Biochemist: The target is a DUF3598 domain-containing protein from Alphaproteobacteria, with this sequence: MAQRFPVLARGSGRWIGTYTHLDPTGGLVDEHEVETDSEFPADGAADFRLRIHNRWRDGRESQIEPLADYRNDRLEWRERLVGWMNELDEQTVYLNFTYASDPSLRVCEMIQVSPDGMSRARTWHWFRDDRLFKVTLAREKRADA

The starting minibinder is: MKILEERAFEVADKFIEKYPELIKKLLNNEEKKFEEKLYKDENVIISAIKTEGKLLLMIEVYDKKSKSSQEVSKKLEKQ

Predicted complex (target, then binder):
Amino acid sequence: MAQRFPVLARGSGRWIGTYTHLDPTGGLVDEHEVETDSEFPADGAADFRLRIHNRWRDGRESQIEPLADYRNDRLEWRERLVGWMNELDEQTVYLNFTYASDPSLRVCEMIQVSPDGMSRARTWHWFRDDRLFKVTLAREKRADA
Amino acid sequence: MKILEERAFEVADKFIEKYPELIKKLLNNEEKKFEEKLYKDENVIISAIKTEGKLLLMIEVYDKKSKSSQEVSKKLEKQ
């Protein structure tokens, strides 16, 4: 599976950083720490696994573990997410999905992974009923770098 | 409608607001480590966990329509 998605494979493993959430006027809505860990599982439980751990300064935390499977020449999300991801060029992954619990909410995400795999940046554009209402900037570094 | 993360945090806030005496009892508990289930139904599990000097309220929500769950925690502090 990793050979089909060289950019995702190059960007796999543990990353730490921050999410900065902005409204369309550039105003700060929220900001918190994030840790992600992704892999192509060898046990076949899924074709791609992502773990996301969010931590807020006020002591809130959350974790999610989205899974995806290879279908229709792309990775398609399971259960909690409805949508897909695929690679656009030698550094870029594009994600497009809604939440199963809130189908009016759509995210378009782009991930850029450096050629050496040591740097990554991500952006999210959030739409409610096809109207942009929030942008998220993720700045990350490898956890052991 | 809300994503499960937001729903879980709302459950946490409402639980704290509804049961202030229970929260006070948990905060005043002198045990250094414990885990206690506080509430459970088909869609929600709420627990208190104390470890490493931190008291956490843990919430798991389950959504039958999406067949998915979300777990969050919120640190409890004396006020």
């Amino acid at each position: 599976m990793a050979q089909r998605f060289p950019v995702l494979a190059r960007g796999s493993g543990r990353w730490i950083g921050t999410y900065t959430h902005l409204d369309p006027t550039g105003g700060l809505v929220d900001e918190h720490e994030v840790e992600t860990d992704s892999e192509f599982p060898a046990d076949g439980a899924a074709d791609f696994r992502l773990r996301i751990h969010n931590r807020w300064r006020d002591g809130r935390e959350s974790q999610i573990e989205p899974l995806a499977d290879y279908r229709n020449d792309r990775l398609e999300w399971r259960e909690r997410l409805v949508g897909w991801m695929n690679e656009l060029d030698e550094q870029t992954v594009y994600l497009n999905f809604t939440y199963a619990s809130d189908p009016s909410l759509r995210v378009c995400e782009m991930i850029q992974v450096s050629p050496d795999g040591m740097s990554r940046a991500r952006t999210w554009h959030w739409f409610r009923d096809d109207r942009l209402f929030k942008v998220t900037l993720a700045r990350e570094k490898r956890a052991d770098a | 409608m809300k994503i499960l993360e937001e729903r879980a945090f709302e459950v946490a806030d409402k639980f704290i607001e509804k049961y202030p005496e229970l929260i006070k009892k948990l905060l005043n508990n002198e045990e250094k480590k414990f885990e206690e289930k506080l509430y459970k139904d088909e869609n929600v599990i709420i627990s208190a966990i104390k470890t490493e000097g931190k008291l956490l309220l843990m919430i798991e929500v389950y959504d039958k329509k999406s067949k998915s769950s979300q777990e969050v925690s919120k640190k409890l502090e004396k006020q």

Structural biologist: Every structure and binding outcome we discuss comes from a prediction model, not from measurement.

Biochemist: What happens when the binder takes Phe9Lys and Gln70Tyr?

Structural biologist: It is predicted to bind much worse. Phe9, in the binder's first helix, rests against target Trp56 and Arg60, while Gln70, in its fourth strand, hydrogen-bonds to the backbone of target Gln63. The variant has no reliable docked position. Lysine beside arginine plausibly trades aromatic packing for charge repulsion, but either edit could be responsible. The starting design remains our template, the best so far.

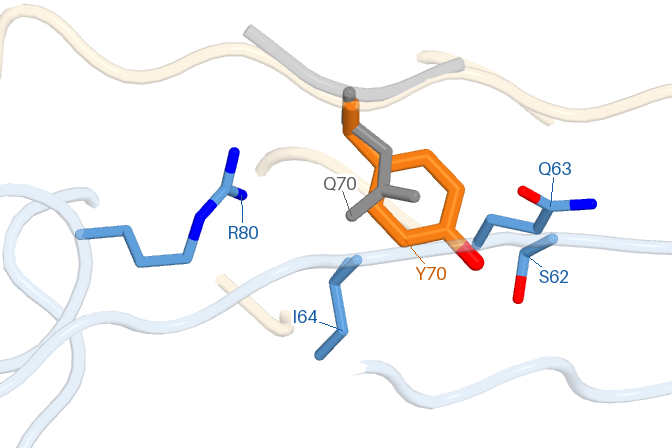
Gln70Tyr overlaid on the earlier pose, with the old side chain gray, the new one orange, and target Ser62, Gln63, Ile64 and Arg80 blue. Only one of the repeated predictions is pictured each time, with dashes for its possible hydrogen bonds; only those that persist from model to model count as bonds in the text.

Biochemist: What about Asp63Val with Gln70Arg?

Structural biologist: That is a large predicted loss. Binder Asp63, in the third strand, only grazes target Ser101, whereas Gln70 has that hydrogen bond to lose. Arginine is longer than glutamine and may be repelled by target Arg80, though without a dependable pose this is only an inference.

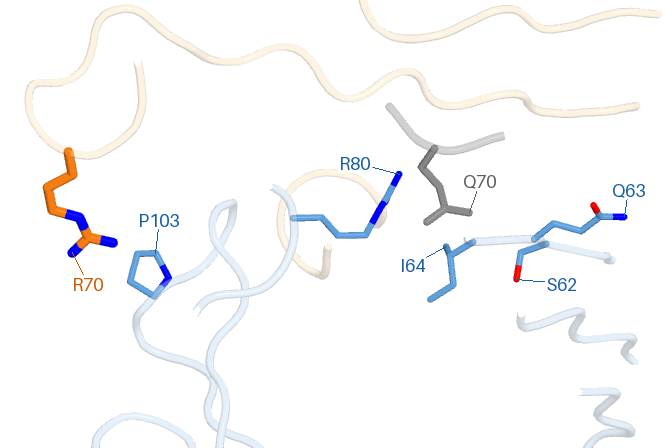
Gln70Arg overlaid on the earlier pose, with target Ser62, Gln63, Ile64, Arg80 and Pro103.

Biochemist: How do Leu56Ile and Lys67Gln fare?

Structural biologist: They give a predicted gain, and both enter the template. Neither binder position, 56 in the third strand or 67 in the fourth, touches the target consistently before or after, so the contacts don't explain it. Moving a side-chain branch or removing a positive charge might suit the binder's own fold.

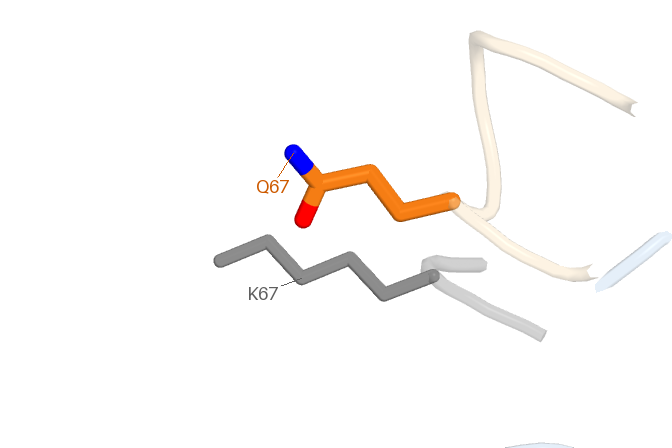
Lys67Gln on the binder, with no target residue near enough to draw.

Biochemist: The next step pairs Glu5Pro with Val72Ala. What follows?

Structural biologist: By the model, this variant is far less likely to bind. Binder Glu5, in the first helix, hydrogen-bonds to target Ser62, and Val72 packs against that same serine from the fourth strand. Proline cannot make that bond and may distort the helix, while alanine offers less packing surface. No convincing complex emerges, and the template stays.

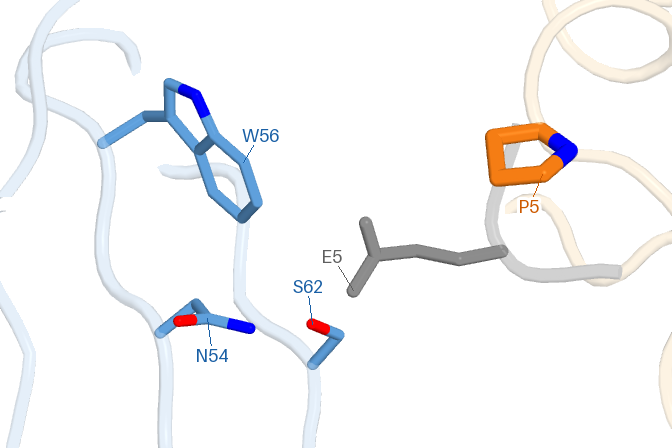
Glu5Pro superimposed on the earlier pose, with target Asn54, Trp56 and Ser62.

Biochemist: And Ala12Leu with Glu71Gln?

Structural biologist: The result is a better predicted binder and becomes the template. Binder position 12, in the first helix, has no steady target contact with either side chain, and position 71, in the fourth strand, still just brushes target Ser62 and Gln63. Packing against target Gly59 passes from binder Lys75 to Lys74, which explains little. Leucine might fill out the binder's core, or losing a negative charge might help.

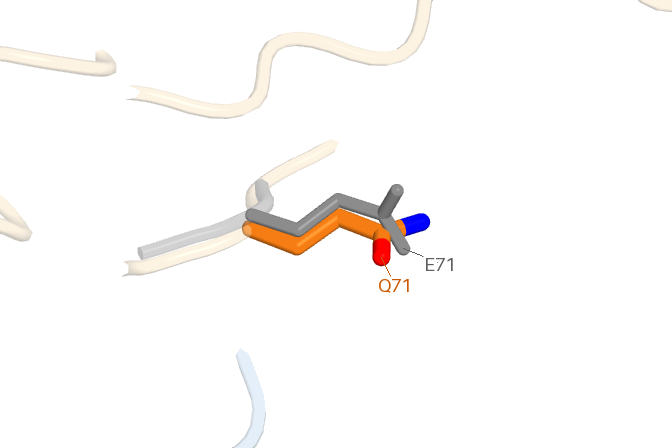
Glu71Gln on the binder, with no target residue within drawing range.

Biochemist: What do Met1Gln and Lys2Arg do in the binder's opening loop?

Structural biologist: The design is expected to be a weaker binder. Met1 lightly touches target Asp102 and Arg128, and glutamine keeps neither contact. Arg2 skims target Ser101 and Asp102 just as lysine does. Elsewhere, binder Arg7 loses its hydrogen bond to the target's Ser101 backbone, and binder Lys74 leaves target Gly59. The altered loop may seat the neighboring helix less well.

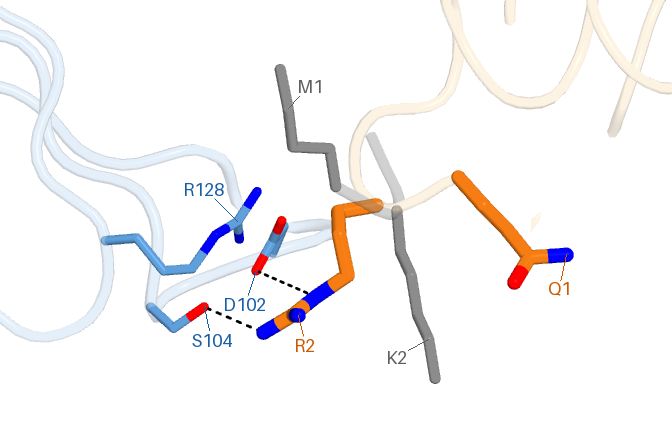
Met1Gln and Lys2Arg, with the old binder overlaid on the new pose beside target Asp102, Ser104 and Arg128.

Biochemist: Suppose the edits are Leu4Lys and Phe9Val.

Structural biologist: Then the predicted loss is large. In the template's first helix, Leu4 lies against target Ser101, and Phe9 against target Trp56 and Arg60. Lysine puts a charge at one packing site, and valine probably cannot reach as far as the ring at the other. The model cannot place this variant with confidence.

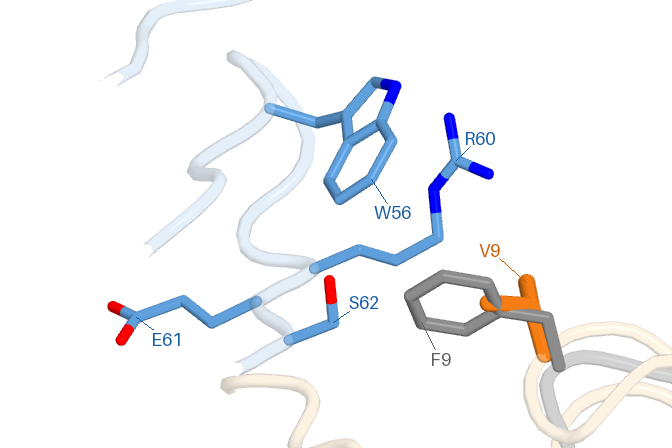
Phe9Val overlaid on the earlier pose, with target Trp56, Arg60, Glu61 and Ser62.

Biochemist: How about Glu5Lys and Ile56Phe?

Structural biologist: That makes a much poorer predicted binder, again with no settled pose. Lysine cannot accept a hydrogen bond from target Ser62 as glutamate can, and it reverses the charge. Binder Ile56 has no regular target contact, so any harm from the bulkier phenylalanine might come through the binder's fold.

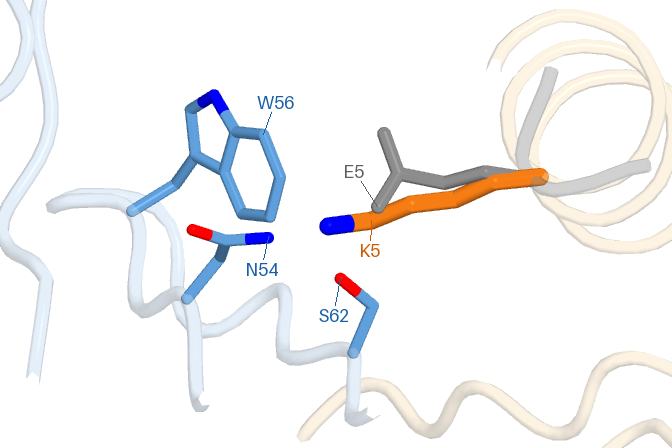
Glu5Lys superimposed on the earlier pose, with target Asn54, Trp56 and Ser62.

Biochemist: What comes of Gln70Leu and Val72Thr in the fourth strand?

Structural biologist: The pair is predicted to bind far worse. In this template, Gln70 hydrogen-bonds to target Arg80 as well as the Gln63 backbone. Leucine's side chain can do neither and leans on target Ile64 instead, while Thr72 keeps valine's contact with target Ser62. Binder Lys75 regains target Gly59, but binder Leu4 and Arg7 lose target Ser101, and binder Ser69 loses its backbone bond to Arg80. Hydrophobic contact seems a poor substitute for the polar links here.

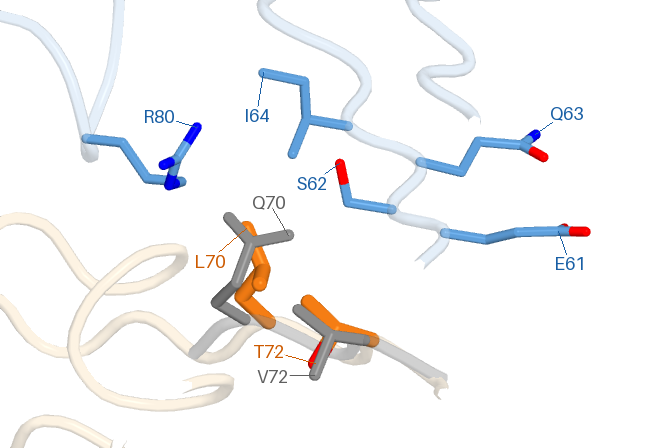
Gln70Leu and Val72Thr, with target Glu61, Ser62, Gln63, Ile64 and Arg80.

Biochemist: And Ile3Ala together with Lys75Asn?

Structural biologist: A predicted loss, so neither is kept. Ile3, in the binder's opening loop, sits against target Tyr99, whereas alanine only grazes target Ser101, Asp102 and Leu105. In the fourth strand, Asn75 retains the backbone bond to target Gly59 and adds packing there. Binder Lys78 also reaches Gly59, and Lys74 bonds to the backbone of target Asp58. Since that end gains contacts, I suspect the missing isoleucine bulk.

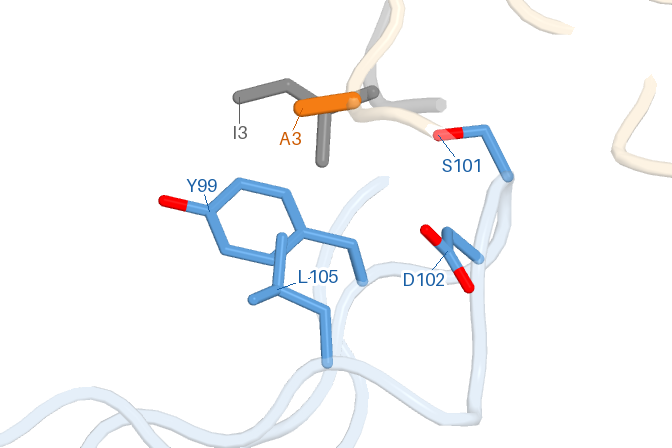
Ile3Ala, with target Tyr99, Ser101, Asp102 and Leu105.

Biochemist: Where do Met1Lys and Ser69Lys lead?

Structural biologist: To a design less likely to bind, by the model. Binder Lys1 gains a backbone hydrogen bond to target Arg128, and position 69, in the fourth strand, keeps its backbone bond to target Arg80. Binder Lys74 comes off target Gly59. These contacts don't clearly account for the result, though placing positive charges near arginines may be costly.

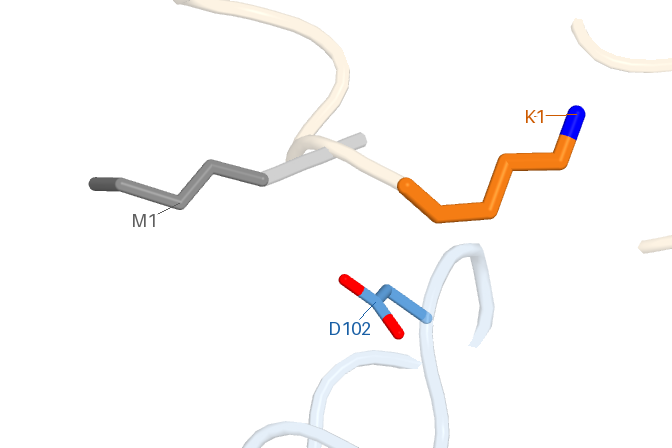
Met1Lys, with the old binder overlaid on the new pose beside target Asp102.

Biochemist: What if Glu5Lys is combined with Phe9Arg?

Structural biologist: Expect a much weaker binder. The helix gives up both the carboxylate that bonds to target Ser62 and the ring that meets target Trp56 and Arg60, and no trustworthy pose remains. The added positive charges may be unwelcome so close to Arg60.

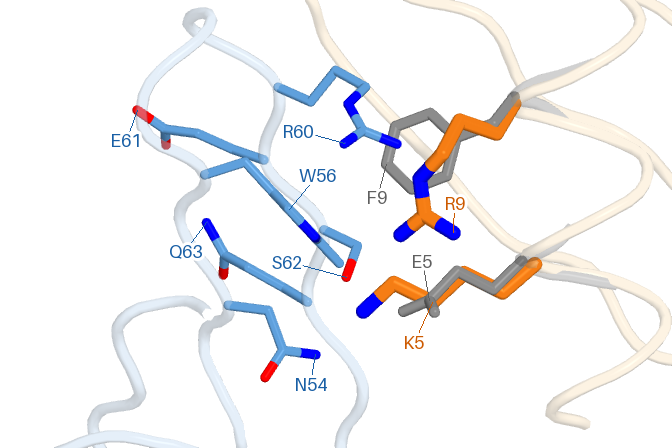
Phe9Arg and Glu5Lys overlaid on the earlier pose, with target Asn54, Trp56, Arg60 and Ser62 among the residues drawn.

Biochemist: How does the step with Met1Tyr and Phe9Met turn out?

Structural biologist: It brings a large predicted loss, and the binder's placement becomes uncertain. Met1 only brushes target Asp102 and Arg128, so Phe9 has more packing to lose. Methionine is hydrophobic but flexible, which suggests that target Trp56 and Arg60 prefer a flat, rigid partner. The tyrosine may contribute too.

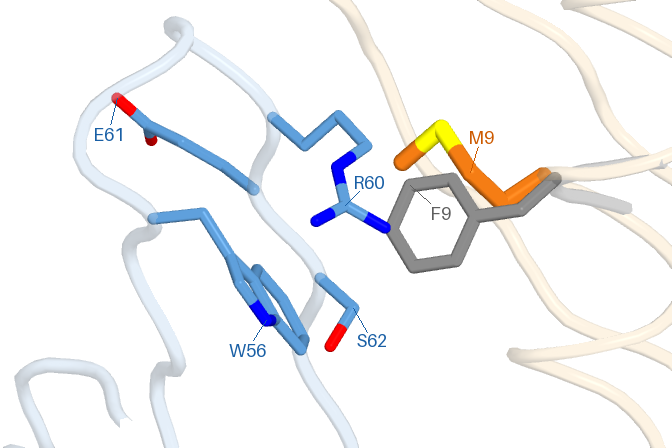
Phe9Met superimposed on the earlier pose, with target Trp56, Arg60, Glu61 and Ser62.

Biochemist: What about Met58His and Lys75Asp?

Structural biologist: This design is predicted to bind better, and the template takes both edits. Binder position 58, in the third strand, makes no lasting target contact either way. Asp75 keeps the backbone bond to target Gly59 and packs there in place of Lys74, which now bonds to the backbone of target Asp58. Binder Lys78 also meets Asp58 and Phe9 reaches target Ser62, although Gln70 loses its bond to target Arg80.

Asparagine at 75 accompanies a similar rearrangement, so a short side chain may help this end settle, and aspartate's charge may complement target Arg60. The histidine's share cannot be separated out.

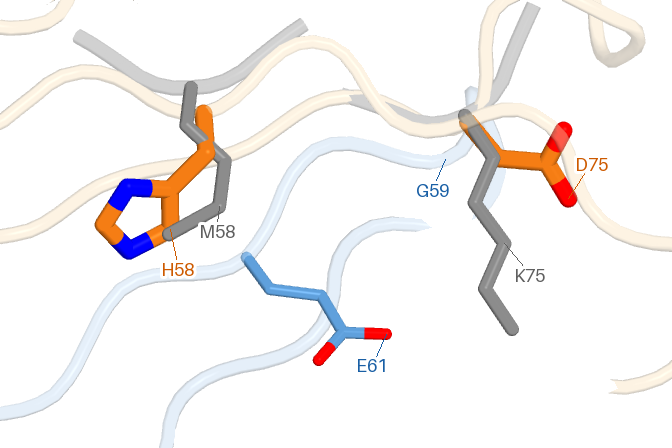
Lys75Asp and Met58His, with target Gly59 and Glu61.

Biochemist: And Leu4Ile with Glu5Asp?

Structural biologist: That is a far poorer predicted binder, despite the similar chemistry. Ile4 loses leucine's packing against target Ser101 and merely skims target Arg80. Asp5 still hydrogen-bonds to target Ser62 and adds a salt bridge to Arg80, but no longer packs against the serine. Binder Ile3 gains target Leu105, while binder Met1 and Ser68 lose target Asp102 and Arg80, respectively. Altered branching and a shorter reach probably shift the helix more than a salt bridge can offset.

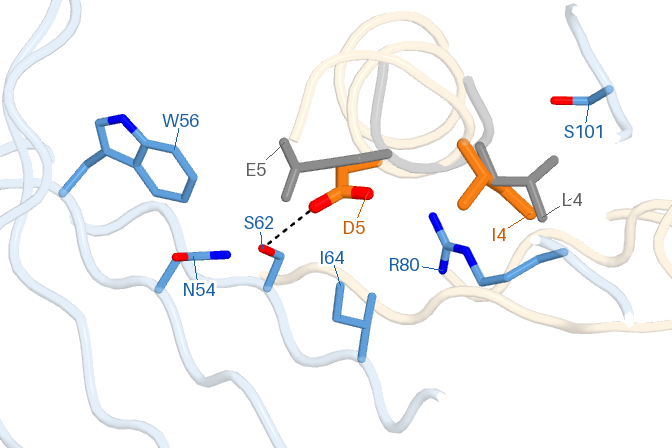
Glu5Asp and Leu4Ile, with target Asn54, Trp56, Ser62, Ile64, Arg80 and Ser101.

Biochemist: What happens with Leu4Gln and Phe9Tyr?

Structural biologist: The model makes binding much less likely and finds no reliable pose. Glutamine puts a polar group where Leu4 meets target Ser101. Tyrosine keeps the ring that lies against target Trp56, Arg60 and Ser62, but its hydroxyl may lack room or a partner. Either edit could be the cause, and neither is kept.

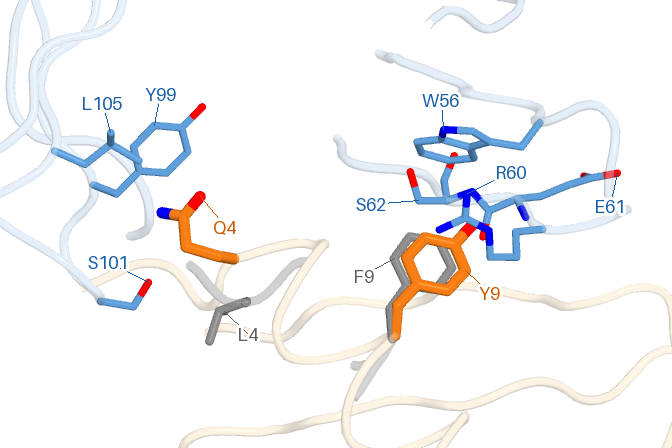
Phe9Tyr and Leu4Gln overlaid on the earlier pose, with target Trp56, Arg60, Ser62, Tyr99 and Ser101 among the residues drawn.

Biochemist: Which design is best overall?

Structural biologist: The template carrying Ala12Leu, Leu56Ile, Met58His, Lys67Gln, Glu71Gln and Lys75Asp. It is predicted to bind far better than the start, with a confidently modelled interface. Its sequence is: MKILEERAFEVLDKFIEKYPELIKKLLNNEEKKFEEKLYKDENVIISAIKTEGKLILHIEVYDKKSQSSQQVSKDLEKQ

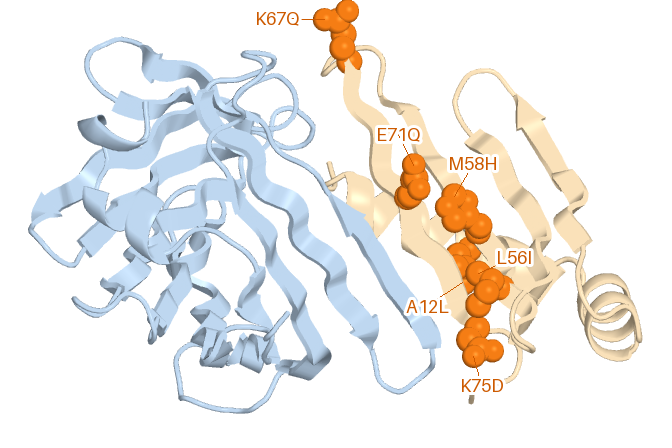
The whole final complex, with the target pale blue, the binder pale orange, and side chains that differ from the start as orange spheres.

Biochemist: So what does this target want from a binder?

Structural biologist: The predictions favor a strand that pairs with the target's own, joining the backbones of binder Gln71, Ser73 and Asp75 to target Gln63, Glu61 and Gly59. Along that strand, they favor glutamine at 70 for hydrogen bonding, valine at 72 against target Ser62, and possibly a short acidic side chain at 75.

Beside it, they favor hydrophobic Met1, Ile3 and Leu4 against target Asp102, Tyr99 and Ser101, a full-length glutamate at 5 reaching target Ser62, and phenylalanine at 9 against target Trp56 and Arg60. Because the edits come in pairs, each preference is an inference. Still, every step altering binder position 4, 5, 9, 70 or 72 brings a large predicted loss. The predictions argue against even conservative swaps there, and against new positive charge near the target's arginines. They favor keeping that central set intact and editing at the rim of the interface or away from it.